# Varying an antibody Fv against DOPA 4,5-dioxygenase

The surface this antibody covers on DOPA 4,5-dioxygenase from Burkholderiales is a patch of loops and strand bordered by helices. It mixes arginines and acidic residues with exposed aromatic and aliphatic side chains.

Target sequence: MNATDTRTIADWHAHVYFDAVTRDAAWQLRQVIEARFASELQSGALRLGRFHERPVGPHPMWSFQLGFGAGLLTPMLAWLALNHGALDVFMHPNTGDALVDHRDSAVWIGRSHVLVLDRLIA

Starting Fv: VH: EVQLVESGGGLVQPGGSLRLSCAASGFTFRFSDMNWVRQAPGKGLEWVGQIRDLFDRYTTHYAESVKGRFTISRDDSKNSLYLQMNSLKTEDTAVYYCARSPIFEYDALKYWGQGTTVTVSS VL: DIVMTQTPLSLSVTPGQPASISCKSSQSLLKGYDENYLNWVLQKPGQSPQRLIYEASRRDSGVPDRFSGSGSGTDFTLKISRVEAEDVGVYYCMQDYSLYTFGQGTKLEIK

Structures and binding changes alike come from computation, not from laboratory measurement. Binder residues carry H: for the heavy chain or L: for the light chain, and target residues have no prefix. Numbering is sequential along each chain and follows no antibody scheme. Each variant is made from the parent, the best design so far, and compared with it.

1. L:Y37->K replaces a CDR-L1 tyrosine that rests against the target's R50. The variant shows greatly reduced predicted binding, and the parent stays. No reliable pose emerges, but a likely reason is that lysine removes an aromatic face suited to arginine and puts a like charge beside it.

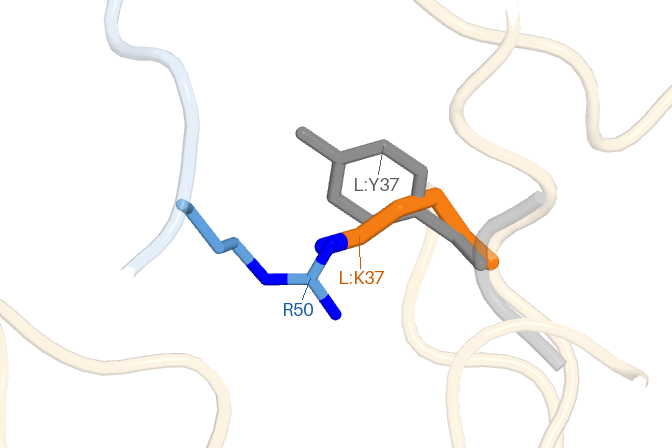
L:Y37->K laid onto the parent's pose beside R50, with the old side chain gray, the new one orange and the target blue. In every panel, a dashed line is a polar contact in that particular model; the text follows the consensus of the predictions, so the two can differ.

2. H:F55->I changes a CDR-H2 residue that covers G57, P58 and L120 and makes a backbone hydrogen bond to R119. The prediction places it far below the parent, and its contacts cannot be read with confidence. Isoleucine is also hydrophobic, so shape may be the issue: a branched chain cannot lie over glycine and proline as a phenyl ring does.

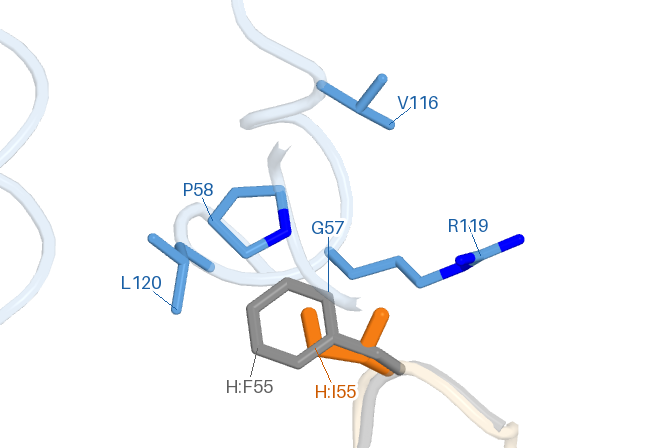
H:F55->I on the parent's pose, with G57, P58, R119 and L120.

3. H:E105->D shortens a CDR-H3 acid that forms a salt bridge with R47. With this mutation, predicted affinity stays about where it was, and the parent is kept. Aspartate preserves the bridge, and H:D107 gains one to the same arginine. Extra charge pairing at R47 apparently adds little.

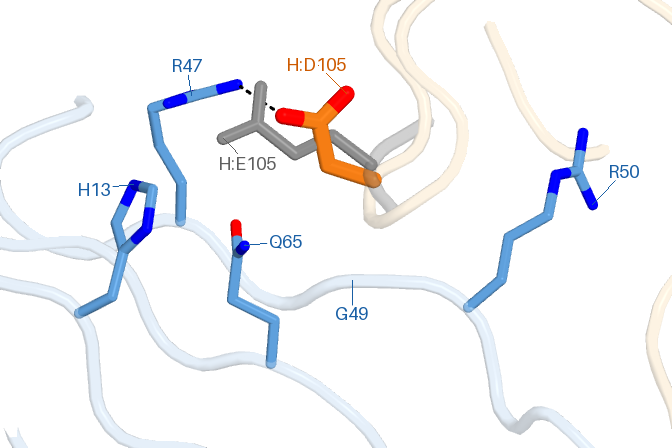
H:E105->D near H13, R47, G49, R50 and Q65.

4. H:Y106->F removes the hydroxyl from a CDR-H3 tyrosine that hydrogen-bonds to R30 and lies along L48, G49 and R50. Carrying it, the binder is expected to bind far worse than the parent. Phenylalanine cannot make the side-chain bond, which may matter in this particular parent, but without a dependable pose the cause remains uncertain.

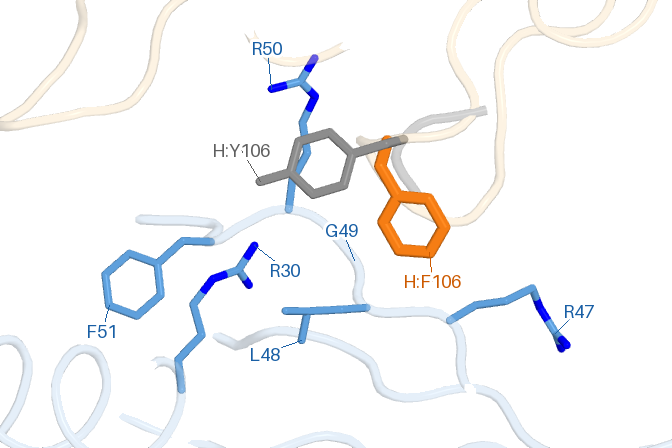
H:Y106->F on the parent's pose, with R30, L48, G49 and R50.

5. H:Y106->W enlarges the same tyrosine, which sits between R30 and the stretch from L48 to R50. This variant shows sharply reduced binding in the prediction and is set aside. Its placement on the target is unresolved. The double ring may be too bulky for a site so close to the target's backbone.

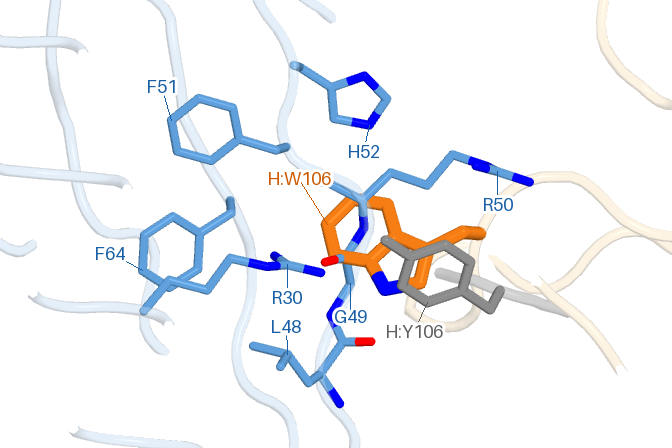
H:Y106->W on the parent's pose, with R30, G49, R50 and F64.

6. H:F55->Q puts a polar amide in place of the ring over G57, P58 and L120. Computation ranks it far below the parent, with no trustworthy picture of the complex. Flexible glutamine probably offers too little nonpolar surface to cover this patch.

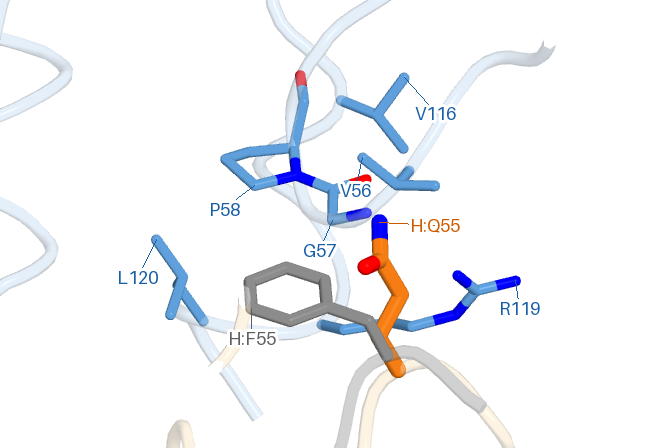
H:F55->Q on the parent's pose, with G57, P58, R119 and L120.

7. L:E35->Q neutralizes a CDR-L1 glutamate that touches W27 and F51, forms a salt bridge with R30 and hydrogen-bonds to the F51 backbone. With this mutation, predicted affinity rises, and the variant becomes the parent. Glutamine keeps only the packing against W27, so the contacts do not explain the gain. One possibility is that a neutral amide costs less than a charge to bury beside aromatic rings.

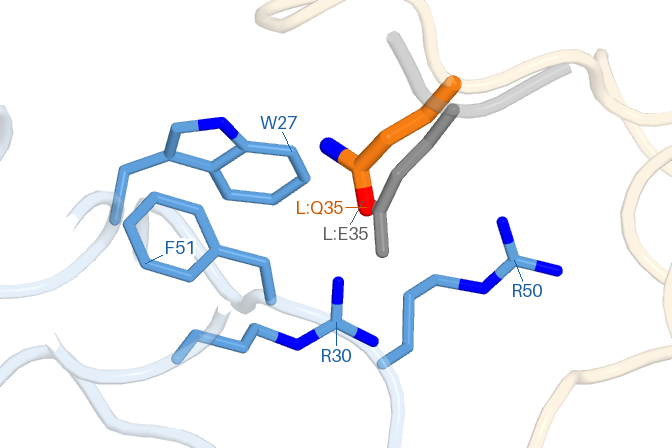
L:E35->Q beside W27, R30, R50 and F51.

8. H:Y106->D puts a short acid in place of the tyrosine, which in this parent bonds to R30 and rests on G49 and R50. The binder carrying it is predicted to bind far worse, and the mutation is dropped. No pose is reliable enough to inspect. Aspartate could in principle pair with arginine, but it probably lacks both the reach and the packing surface of a ring.

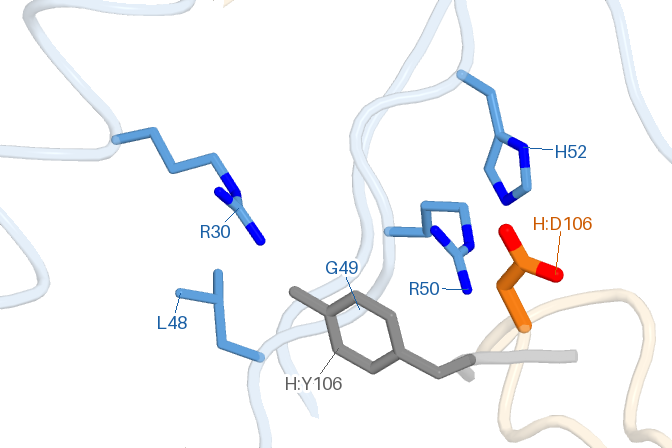
H:Y106->D on the parent's pose, with R30, G49 and R50.

9. L:G32->S adds a small side chain at a CDR-L1 position that has no consistent contact with the target. The variant shows improved predicted binding, and the mutation is carried forward alongside L:E35->Q. Serine makes a hydrogen bond to E53. That bond is the likely source of the gain, although replacing glycine may also steady the loop.

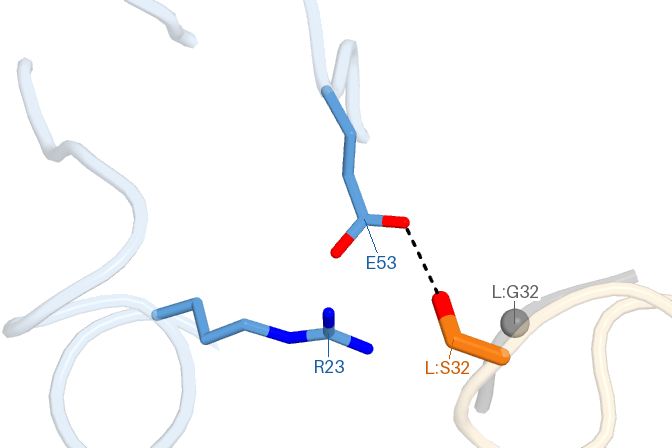
L:G32->S near R23 and E53.

10. H:L54->W enlarges a CDR-H2 leucine that leans on R119. The prediction places it below the parent, so leucine stays. Tryptophan reaches R119, L120 and I121, but neighboring H:R57 loses its packing against R119. The larger ring may win its contacts at the expense of the surrounding loop's fit.

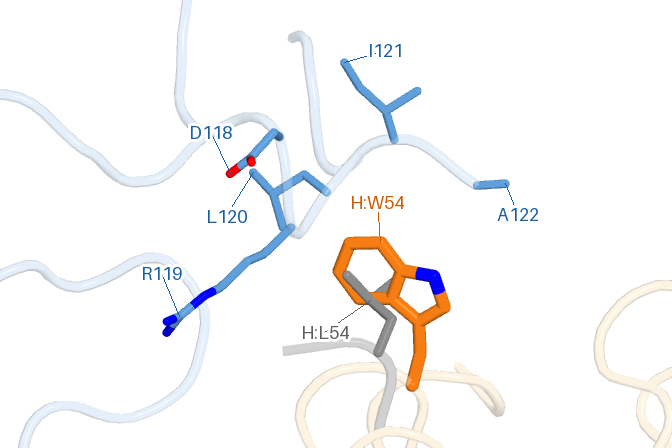
H:L54->W beside the target segment from D118 to A122.

11. H:F55->H brings a smaller, more polar ring to the position that covers G57, P58 and L120 and makes a backbone hydrogen bond to R119. With it, computed affinity falls, and the parent stands. Histidine touches only R119, while H:L54 and H:R57 both lose contact with that arginine. Together with isoleucine and glutamine, this suggests that the patch needs a side chain that is both flat and nonpolar.

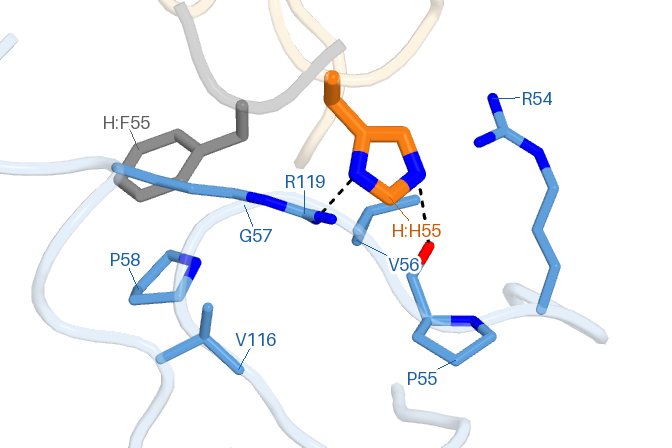
H:F55->H with G57, P58, V116 and R119.

12. L:Y33->T shrinks a CDR-L1 tyrosine that nestles among R23, D24, W27 and F51 and hydrogen-bonds to R23 and D24. Carrying threonine, the binder is expected to bind far worse than the parent. The new contacts cannot be assigned. Threonine retains a hydroxyl, but is probably too short to reach the polar partners or fill the space beside the aromatic ones.

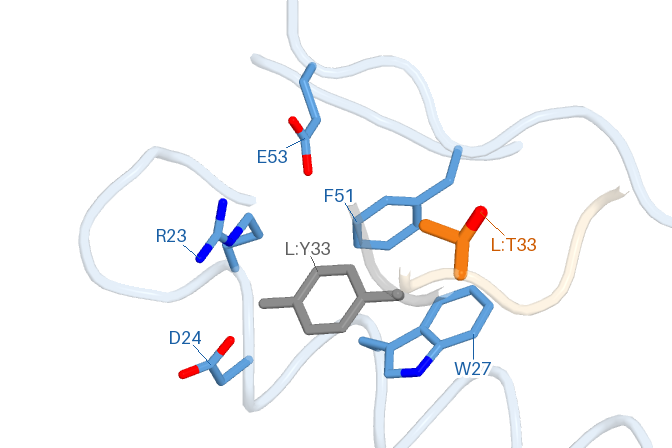
L:Y33->T on the parent's pose, with R23, D24, W27 and F51.

13. H:E105->W replaces a glutamate that, in the current parent, only grazes R47, G49, R50 and Q65. The variant shows greatly improved predicted binding and becomes the parent. Tryptophan settles against H13, R47, L48, G49 and Q65, with a backbone hydrogen bond to R50. CDR-H2 adjusts too: H:L54 moves from R119 to I121 and A122, and H:R57 leaves the like-charged R119 and bonds to the D118 backbone. Filling an underused site probably drives the gain, perhaps helped by the relief of repulsion.

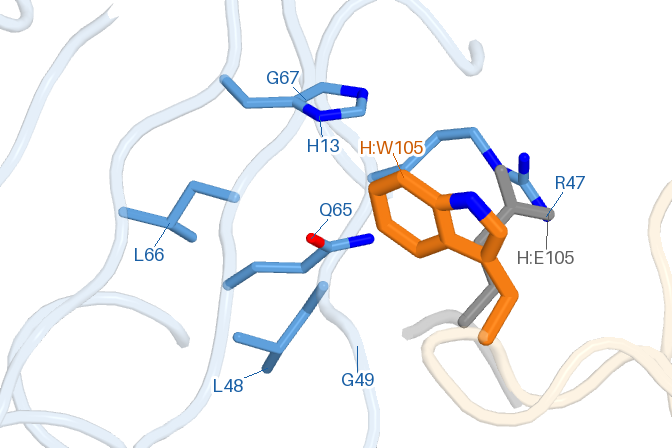
H:E105->W with H13, R47, L48, G49 and Q65.

14. H:Y106->F is now made in the parent carrying H:W105, where the tyrosine still bonds to R30 and lies on G49 and R50. Computation places it about level with the parent, which is retained. Phenylalanine keeps the packing without the R30 bond, and L:Y37 regains contact with R50. The same mutation is very costly in variant 4, so the interface may now have enough support elsewhere to spare the hydroxyl. Which of the intervening mutations allows this is not isolated.

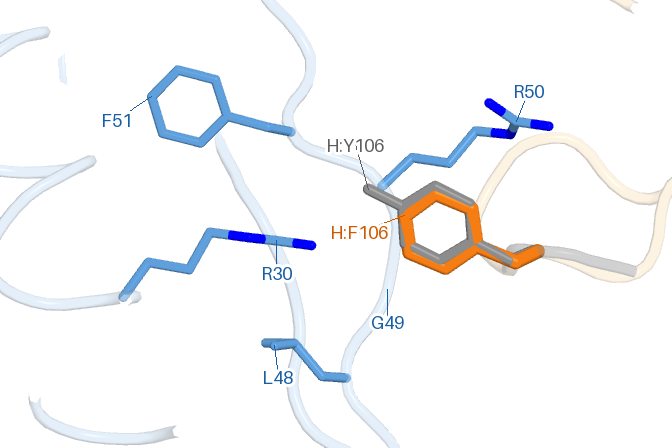
H:Y106->F beside R30, L48, G49, R50 and F51.

The best design overall is variant 13, which combines L:E35->Q + L:G32->S + H:E105->W and is predicted to bind far better than the start, with a confidently modelled interface.

Final Fv: VH: EVQLVESGGGLVQPGGSLRLSCAASGFTFRFSDMNWVRQAPGKGLEWVGQIRDLFDRYTTHYAESVKGRFTISRDDSKNSLYLQMNSLKTEDTAVYYCARSPIFWYDALKYWGQGTTVTVSS VL: DIVMTQTPLSLSVTPGQPASISCKSSQSLLKSYDQNYLNWVLQKPGQSPQRLIYEASRRDSGVPDRFSGSGSGTDFTLKISRVEAEDVGVYYCMQDYSLYTFGQGTKLEIK

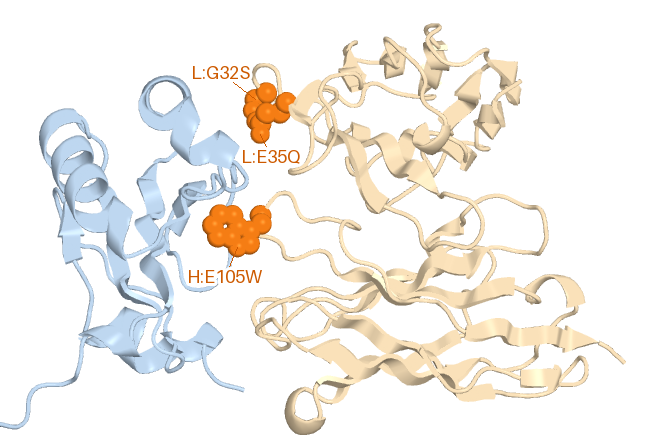
The final complex, with the target pale blue, the binder pale orange and the side chains of L:S32, L:Q35 and H:W105 as orange spheres.

Against this target, the predictions favor aromatic side chains sized to their sites. CDR-H3 does best with tryptophan at H:105, spanning H13, Q65 and the stretch from R47 to G49, and with a six-membered ring at H:106. Tyrosine is the safer choice there, since phenylalanine is tolerated in only one of the two backgrounds tried. H:55 calls for phenylalanine over G57, P58 and L120, and L:33 for tyrosine among R23, D24, W27 and F51. Nearby, neutral polar residues are favored: glutamine at L:35 against W27, and serine at L:32 bonding to E53.

The final model also holds backbone hydrogen bonds from H:I103 to H52 and from H:F104 to R50, along with salt bridges from H:D107 to R47, L:R58 to E34 and L:D96 to R50, though no variant tests these positions. The predictions argue against lysine at L:37 beside R50, tryptophan at H:54 or H:106, and trading the rings at H:55, H:106 or L:33 for smaller, nonaromatic side chains.